# Substitutions in a minibinder against a MazG-like domain protein

The target was an NTP pyrophosphohydrolase MazG-like domain-containing protein from Bacillota.

Target sequence: MNLSEIQDIVNKFTKDKNMNSNVNVRMIDLTSEVGELSKEVLKGTNYGSKQFEKTEEWNSEIGDVLFSLICIANETDTNLEDCLNFVLDKYEKRFVSKGDFGSGR

Starting binder sequence: DKRIEELLKDLKEIKKALEKADVEDNPVLQLLAAYVTLAIVVVKAAKKLLEDDKSPYSQFLAHKIVGKHYKFIKEEKPKILKVIKEYLEQ

A model of the two together, with the target as the first chain:
């Protein structure tokens, strides 16, 4: 199952359950979910006293961030697979330019 | 909502404690500071949504935002303040 198919599944889910919103409200939600995930890092390191271990809530918080981002993409007609491929190509070009020729650019 | 104001008060108290402790060289406490700053912003935005956007789904999202941050802070505030105090005393 590719990323576009996953977007379609989430789009159907949110339409079926009347979970439509606007990009501003969606961004507030995503920002909050990133914060929720960061607290799982704080708890998983016991505020710095141990190496990170996934908390019981880790998978749920990761899923919440992903769901929120997919909702934004669907509401803005943004294809996430295309976005990711674009960024991967951009990073590949940057890595080749930085590390390959010693050009100093 | 009294719960929102209690939450904002607690977040601001933690933020002040982090500023007093000068946690710039501690990456985990820097993450805590970033979280607290972010939480203040989104909880204020959620408060505004509750006042301004009466759609059922926006009300749901705003209550979810407040509820999840409130639960975390209510459960963890004593430990958070202890961790900050111990750092300050080192």
């Amino acid at each position: 199952m590719n990323l576009s198919e996953i977007q379609d599944i989430v789009n159907k889910f949110t339409k079926d359950k009347n979970m439509n919103s606007n990009v501003n409200v969606r961004m507030i939600d995503l920002t909050s979910e990133v914060g929720e995930l960061s607290k799982e890092v704080l708890k998983g390191t016991n505020y710095g006293s141990k190496q990170f271990e996934k908390t019981e809530e880790w998978n749920s918080e990761i899923g919440d961030v992903l769901f929120s981002l997919i909702c934004i993409a669907n509401e803005t007609d943004t294809n996430l697979e295309d976005c990711l491929n674009f960024v991967l190509d951009k990073y590949e070009k940057r890595f080749v330019s930085k590390g390959d020729f010693g050009s100093g650019r | 909502d009294k719960r929102i104001e209690e939450l904002l008060k607690d977040l601001k108290e933690i933020k002040k404690a982090l500023e007093k402790a000068d946690v710039e060289d501690n990456p985990v406490l820097q993450l805590l500071a970033a979280y607290v700053t972010l939480a203040i912003v989104v909880v204020k935005a959620a408060k505004k949504l509750l006042e301004d956007d009466k759609s059922p789904y926006s009300q749901f999202l705003a209550h979810k935002i407040v509820g999840k941050h409130y639960k975390f802070i209510k459960e963890e505030k004593p430990k958070i303040l202890k961790v900050i105090k111990e750092y300050l005393e080192q």

All structures and binding effects described here were predicted by computation, and none was measured in a laboratory.

## Serine 58 to alanine

With serine 58 changed to alanine, predicted binding stayed level with the reference, the best design so far, which here was the starting binder. Ser58, in the binder's third helix, had only grazed the target's Val25, and alanine made no lasting contact. The hydroxyl apparently contributed little, and the substitution was not kept.

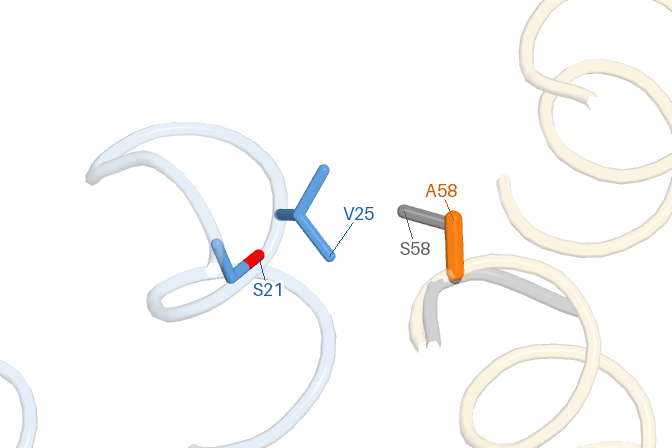
Serine 58 to alanine near target Ser21 and Val25, with the old side chain in gray, the new one in orange and target residues in blue. Dashes in these pictures mark polar contacts in a single prediction; the text goes by what most predictions agree on, which may be fewer bonds.

## Tyrosine 57 to glutamate

Versus the reference, the tyrosine 57 to glutamate candidate was predicted to be the weaker binder. Tyr57, in the third helix, had rested against the target's Met19, Ser21 and Arg26 and hydrogen-bonded to that arginine. Glutamate touched target Met19, Asn20 and Ser21 but formed no salt bridge with Arg26. A flexible, charged side chain was probably a poor replacement for the broad ring, and tyrosine stayed.

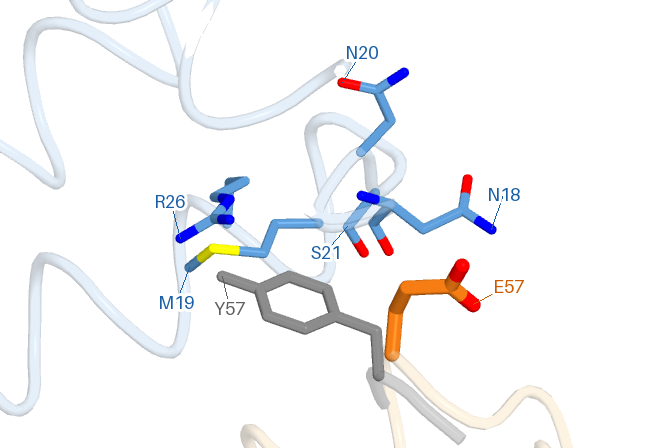
Tyrosine 57 to glutamate, with target residues Asn18 through Ser21 and Arg26.

## Aspartate 53 to glutamate and phenylalanine 72 to leucine

The candidate combining aspartate 53 to glutamate with phenylalanine 72 to leucine was expected to bind less tightly than the reference. Loop residue 53 barely reached the target in either form. In the third helix, Phe72 had covered target Lys39 and Lys43, whereas leucine reached only Lys39. Lysine's hydrocarbon stem is a useful packing surface, so the smaller side chain may have cost something, but contacts also shifted elsewhere. Neither substitution was tested alone or retained.

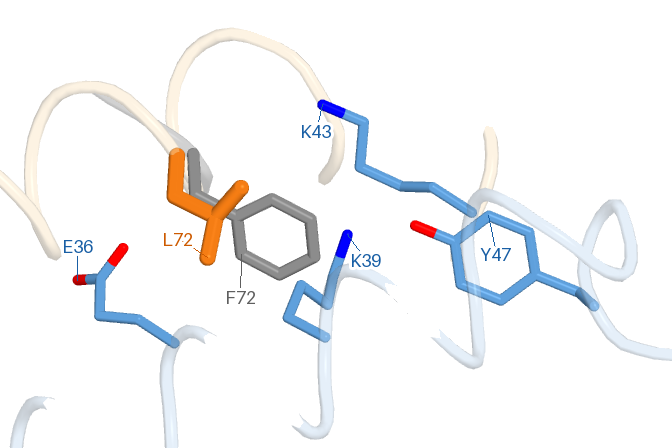
Phenylalanine 72 to leucine, with target Glu36, Lys39, Lys43 and Tyr47.

## Alanine 45 to aspartate

Predicted binding dropped when alanine 45 became aspartate. Both residues, in the binder's second helix, lay against the target's Ile28. A carboxylate there would give up some of its surrounding water with no opposite charge to compensate, a plausible reason for the loss. The reference was unchanged.

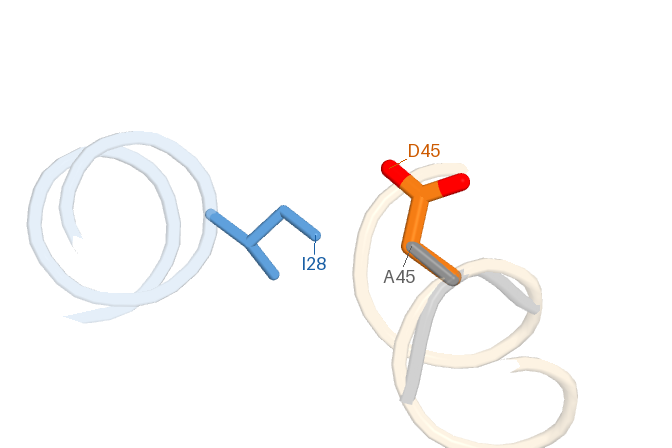
Alanine 45 to aspartate beside target Ile28.

## Leucine 61 to glutamate and valine 83 to alanine

With leucine 61 to glutamate and valine 83 to alanine, the candidate was predicted to be a much weaker binder than the reference. Both positions lay in the third helix. Leu61 had leaned on the target's Asp29, and glutamate, though it also touched target Val25, put a negative charge beside that aspartate. Ala83 scarcely reached target Tyr47, which valine had contacted well. Repulsion and lost packing could both have contributed, and the pair was discarded.

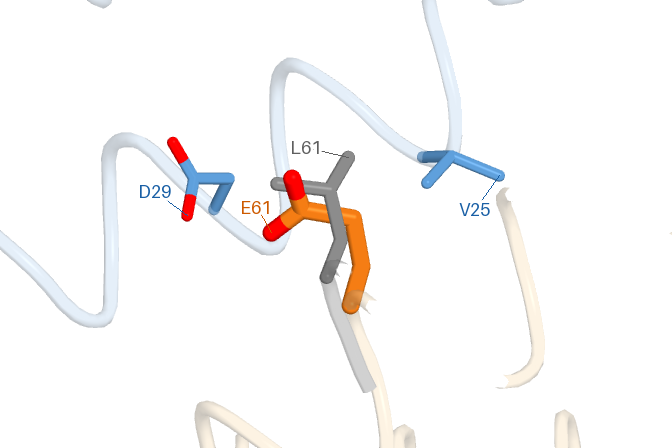
Leucine 61 to glutamate, with target Val25 and Asp29.

## Alanine 45 to glutamate and lysine 64 to alanine

Together, alanine 45 to glutamate and lysine 64 to alanine gave a candidate expected to bind far less tightly than the reference. Binder Glu45 again placed a charge against the target's nonpolar Ile28. In the third helix, removing Lys64 erased its salt bridges to target Asp29 and Glu33, leaving an alanine with no stable contact. Either could have been costly, and neither was carried forward.

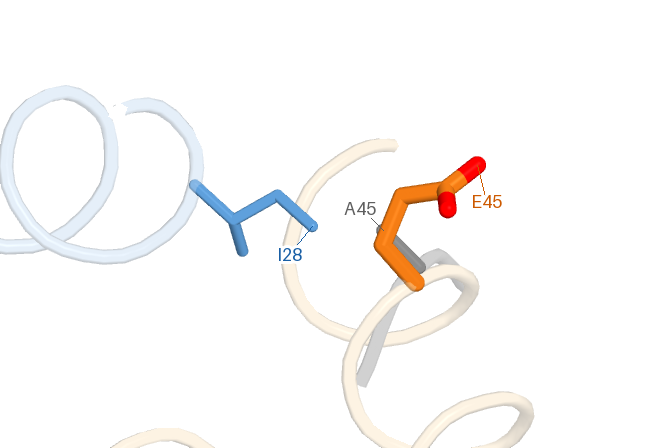
Alanine 45 to glutamate beside target Ile28.

## Tyrosine 57 to histidine and isoleucine 65 to methionine

Modelled binding fell sharply with tyrosine 57 to histidine and isoleucine 65 to methionine. His57 kept contact with target Met19 and hydrogen-bonded to its backbone, but lost Ser21 and Arg26. Farther along the third helix, Met65 left target Ser32, the isoleucine's partner, for Ile28 and Asp29. The new contacts apparently did not make up for the old, and the reference stood.

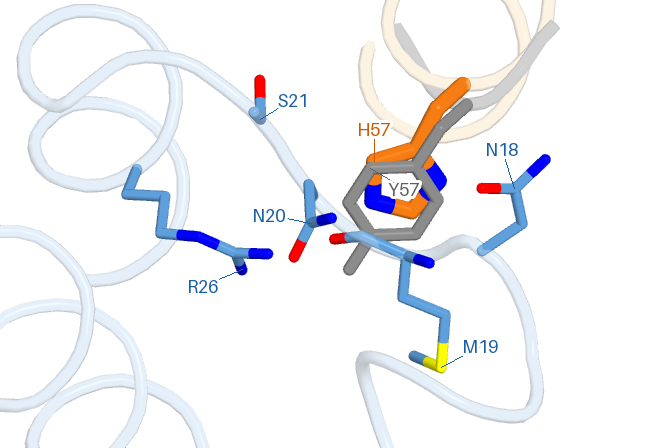
Tyrosine 57 to histidine, with target residues Asn18 through Ser21 and Arg26.

## Alanine 45 to valine

Against the reference, alanine 45 to valine gave the weaker predicted binder. Valine still met the target's Ile28, and binder Val42 now touched it too, so lost contacts did not explain the result. Since an uncharged replacement also fared poorly, the position may simply have had little room. Valine is also less comfortable in a helix than alanine, which was retained.

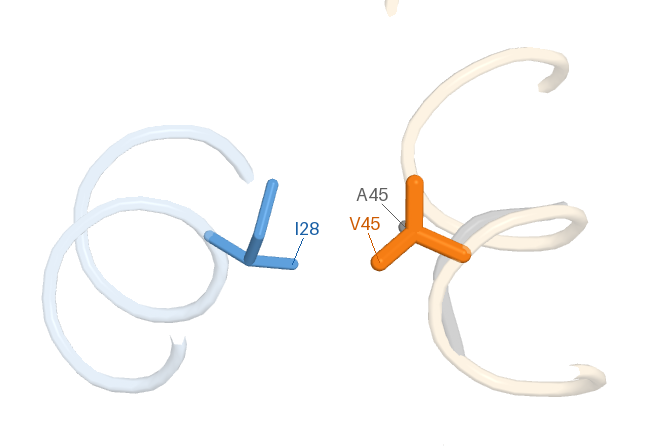
Alanine 45 to valine beside target Ile28.

## Leucine 32 to phenylalanine and tyrosine 57 to tryptophan

The candidate with leucine 32 to phenylalanine and tyrosine 57 to tryptophan was expected to bind much less tightly than the reference. In the second helix, Phe32 kept leucine's contact with target Leu42, but neighboring binder Leu31 lost its own, perhaps through crowding. Trp57, like histidine, touched target Met19 and bonded to its backbone while giving up Ser21 and Arg26. The larger side chains bought no wider coverage, and both were set aside.

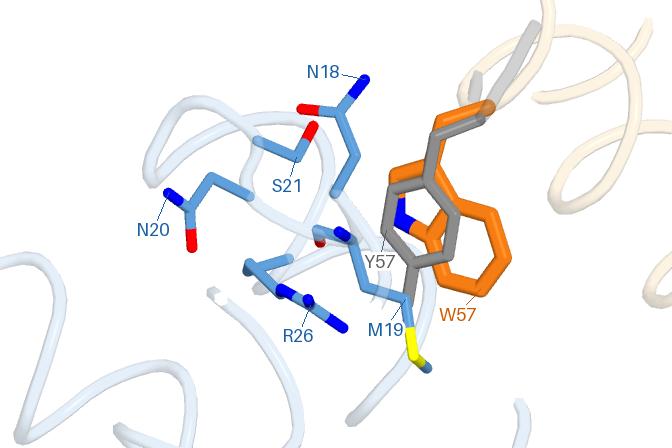
Tyrosine 57 to tryptophan, with target residues Asn18 through Ser21 and Arg26.

## Leucine 61 to alanine

Changing leucine 61 to alanine lowered predicted binding. The short side chain no longer reached target Asp29 and only brushed Val25, a target residue that binder Tyr57 now contacted. Leucine stayed, its bulk apparently useful even against a charged neighbor.

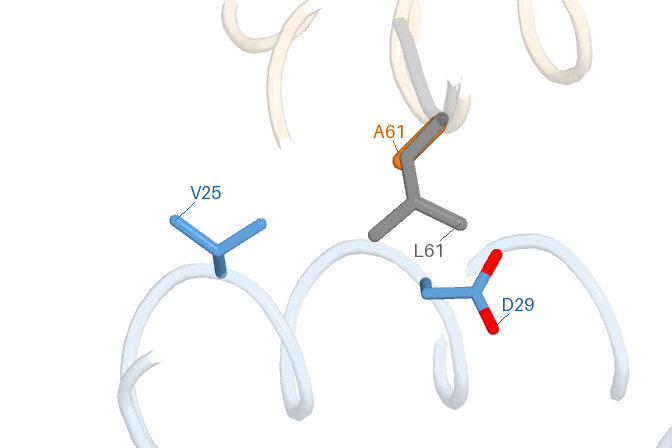
Leucine 61 to alanine, with target Val25 and Asp29.

## Tyrosine 57 to isoleucine and leucine 61 to asparagine

Compared with the reference, the candidate carrying tyrosine 57 to isoleucine and leucine 61 to asparagine was predicted to be far weaker. Ile57 lost all the tyrosine's partners and merely skimmed target Asn20, while binder Asn61 withdrew from target Asp29 and hardly met Val25. Adjacent turns of the third helix thus lost their packing together, which may explain the size of the decline. Neither substitution was kept.

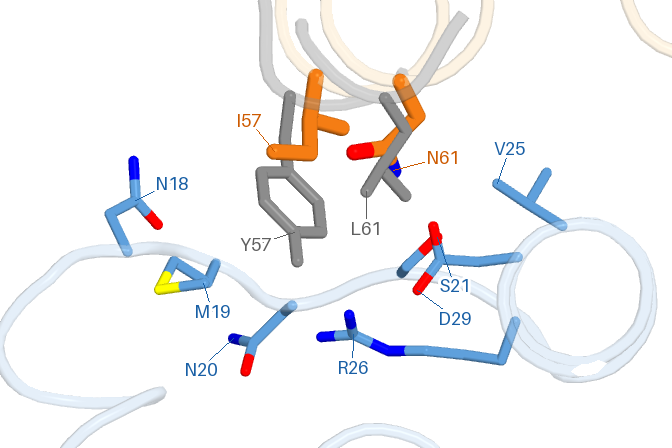
Tyrosine 57 to isoleucine and leucine 61 to asparagine, with target Asn18 through Ser21, Val25, Arg26 and Asp29.

## Tyrosine 35 to serine and alanine 45 to phenylalanine

Tyrosine 35 to serine, paired with alanine 45 to phenylalanine, was expected to loosen binding relative to the reference. In the second helix, Tyr35 had lain over target Gly35, whose lack of a side chain leaves room for a ring. Serine traded this for a hydrogen bond to target Ser38. Phe45 reached target Val25 as well as Ile28, but binder Leu38 lost target Gly35, and binder His69 lost its bond to target Ser32. The fit may have been disturbed by either substitution, and both were dropped.

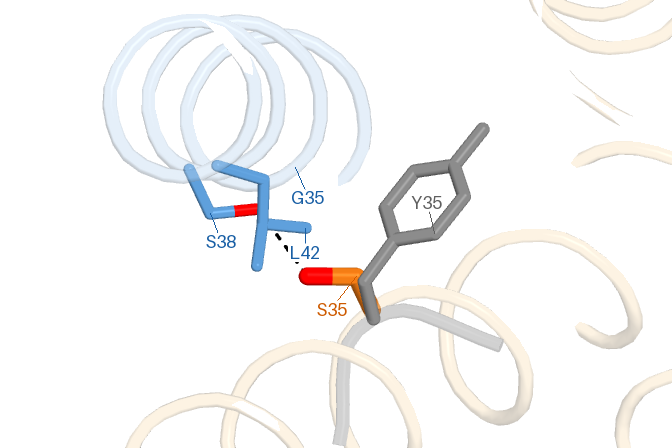
Tyrosine 35 to serine, with target Gly35, Ser38 and Leu42.

## Tyrosine 57 to phenylalanine and lysine 79 to glutamate

Computed binding declined with tyrosine 57 to phenylalanine and lysine 79 to glutamate. Phe57 preserved the packing on target Met19, Ser21 and Arg26 but had no hydroxyl to bond with the arginine. In the third helix, Glu79 stayed against target Tyr47 but lost the lysine's hydrogen bond to Asn46. The effects of these polar losses could not be separated, and the reference remained.

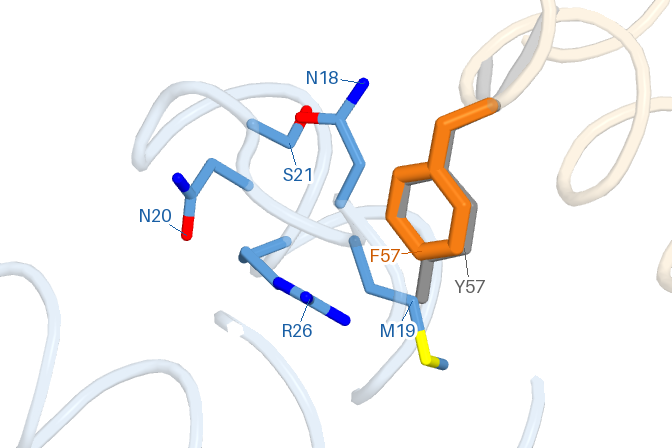
Tyrosine 57 to phenylalanine, with target residues Asn18 through Ser21 and Arg26.

## Leucine 61 to tyrosine

Relative to the reference, the leucine 61 to tyrosine candidate was the poorer binder in the prediction. Tyrosine kept contact with target Asp29 and added Met19, so the contacts offered no clear explanation. With alanine also unfavorable, the site seemed to prefer leucine's intermediate size, and leucine was kept.

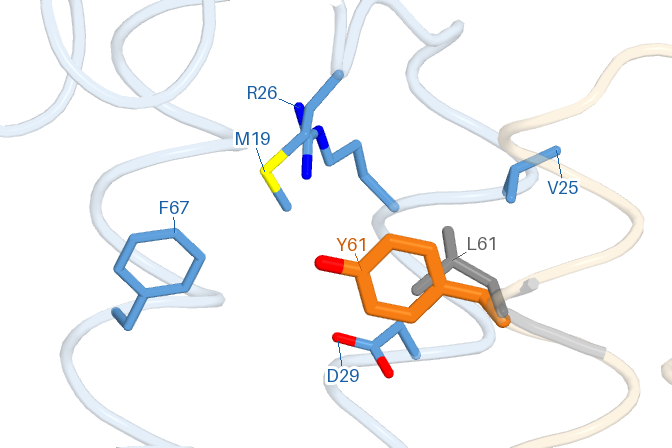
Leucine 61 to tyrosine, with target Met19, Val25, Arg26, Asp29 and Phe67.

## Valine 28 to threonine

On its own, valine 28 to threonine was expected to leave binding about as tight as the reference. Both side chains, in the second helix, sat against the target's Tyr47 and Gly48. Threonine has nearly valine's shape, which may have mattered more than polarity beside this target loop. With no clear gain, valine stayed.

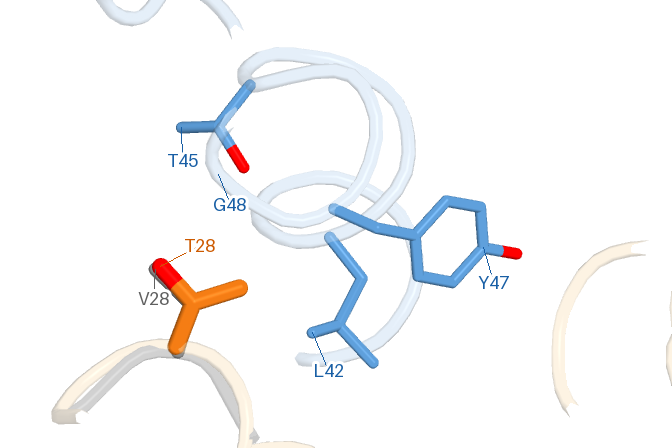
Valine 28 to threonine, with target Leu42, Thr45, Tyr47 and Gly48.

## Lysine 68 to asparagine and glutamate 76 to arginine

Predicted binding weakened given lysine 68 to asparagine and glutamate 76 to arginine, both in the third helix. Lys68 had formed salt bridges with the target's Glu33, Glu61 and Asp64, whereas asparagine contacted only target Glu36, through packing and a hydrogen bond. Arg76 lost the glutamate's hydrogen bond to target Tyr47 and brought a positive charge close to target Lys43. Both substitutions appeared to worsen the charge match, and neither was adopted.

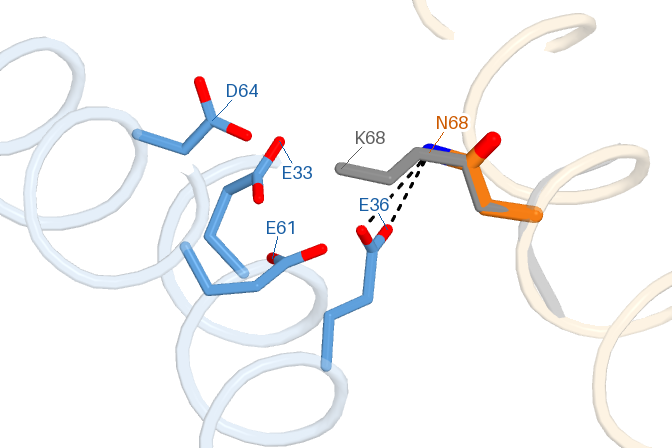
Lysine 68 to asparagine, with target Glu33, Glu36, Glu61 and Asp64.

## Leucine 31 to phenylalanine and lysine 68 to glutamate

Versus the reference, the candidate with leucine 31 to phenylalanine and lysine 68 to glutamate was predicted to bind far more weakly. Phe31, in the second helix, preserved leucine's contacts with target Ser38, Val41 and Leu42. Binder Glu68 lost the lysine's salt bridges and sat near the like charges of target Glu36 and Glu61. Charge reversal was the likelier cause, although it was not tested alone. The reference was unchanged.

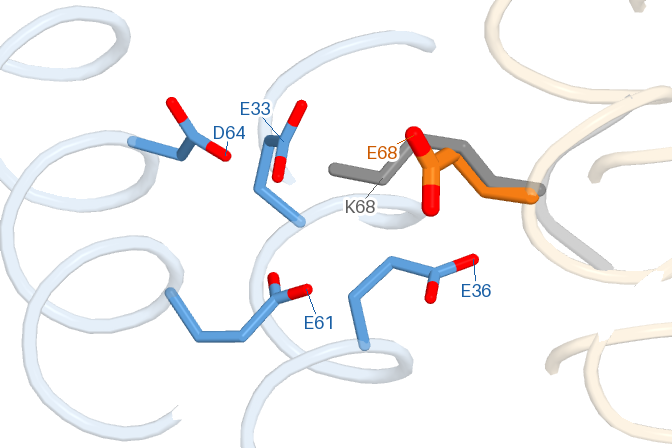
Lysine 68 to glutamate, with target Glu33, Glu36, Glu61 and Asp64.

## Serine 55 to asparagine and histidine 69 to glutamate

The candidate combining serine 55 to asparagine with histidine 69 to glutamate was expected to bind more tightly than the reference. In the binder's loop, Ser55 had made no lasting contact, and asparagine just reached target Asn20. In the third helix, Glu69 exchanged histidine's hydrogen bonds to target Ser32 and Glu36 for a salt bridge with target Lys39, despite lying near the negative Glu36.

Binder Tyr35 also gained contact with target Lys39, while binder Leu38 lost target Thr31 and Gly35, and binder Tyr57 lost its bond to target Arg26. Engaging the lysine may have outweighed these losses, but neither substitution could be credited alone. This candidate became the reference.

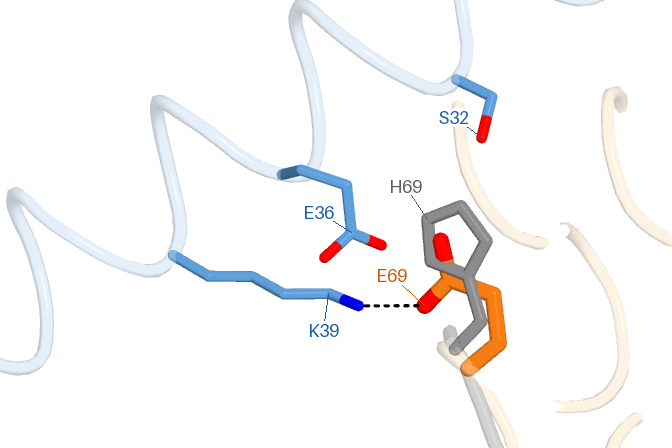
Histidine 69 to glutamate, with target Ser32, Glu36 and Lys39.

## Serine 58 to histidine

Predicted binding rose over the new reference when serine 58 became histidine. Serine had only lightly touched target Ser21 and Val25, whereas histidine packed against both and hydrogen-bonded to Ser21. Alanine had made little difference here, which suggested unused space that a larger, polar ring could fill. The substitution was kept.

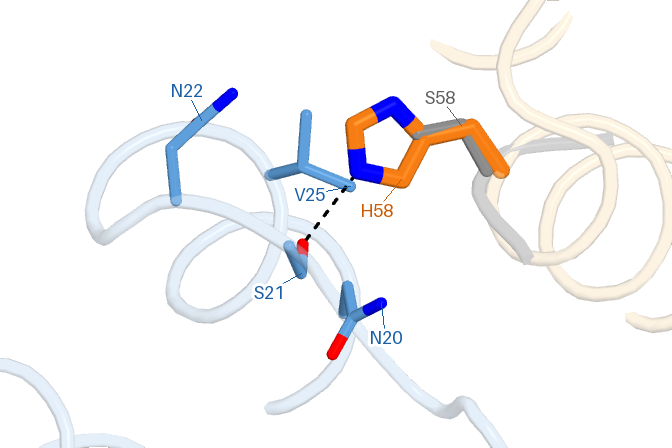
Serine 58 to histidine, with target Asn20, Ser21, Asn22 and Val25.

## The resulting design and the target's preferences

The best design carried serine 55 to asparagine, serine 58 to histidine and histidine 69 to glutamate. It was predicted to bind far better than the starting binder, with a confidently modelled interface in which binder Asn55 hydrogen-bonded to the backbone of target Asn20.

Final binder sequence: DKRIEELLKDLKEIKKALEKADVEDNPVLQLLAAYVTLAIVVVKAAKKLLEDDKNPYHQFLAHKIVGKEYKFIKEEKPKILKVIKEYLEQ

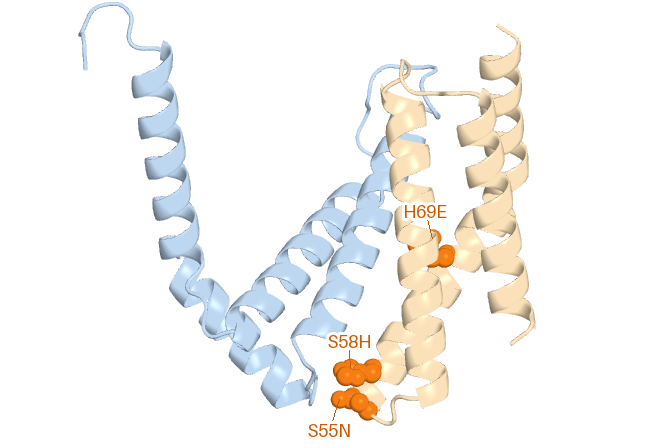
The final complex, with the target in pale blue, the binder in pale orange and the side chains that differ from the start as orange spheres.

Along the binder's second helix, the predictions favored a closely fitted, largely nonpolar face: leucines at 31 and 32 against target Leu42, Tyr35 over target Gly35, and a small alanine at 45 against target Ile28. Position 28 accepted valine or threonine. In the third helix, they favored tyrosine at 57 against target Met19 and Ser21, histidine at 58 against target Ser21 and Val25, and leucine at 61 against target Asp29.

Preferred charges followed the local surface, though this evidence came from paired substitutions. Binder Lys64 faced target Asp29 and Glu33, and binder Glu69 faced target Lys39. Binder Lys68 lay against target Glu36, although its original salt bridges were absent from the final model. Farther along, binder Phe72 covered target Lys39, and binder Glu76, Lys79, Ile80 and Val83 gathered around target Tyr47.

The predictions argued against enlarging binder position 45, replacing the tyrosine at 57, shrinking or enlarging the leucine at 61, and placing acids at 61 or 68, beside the target's own carboxylates.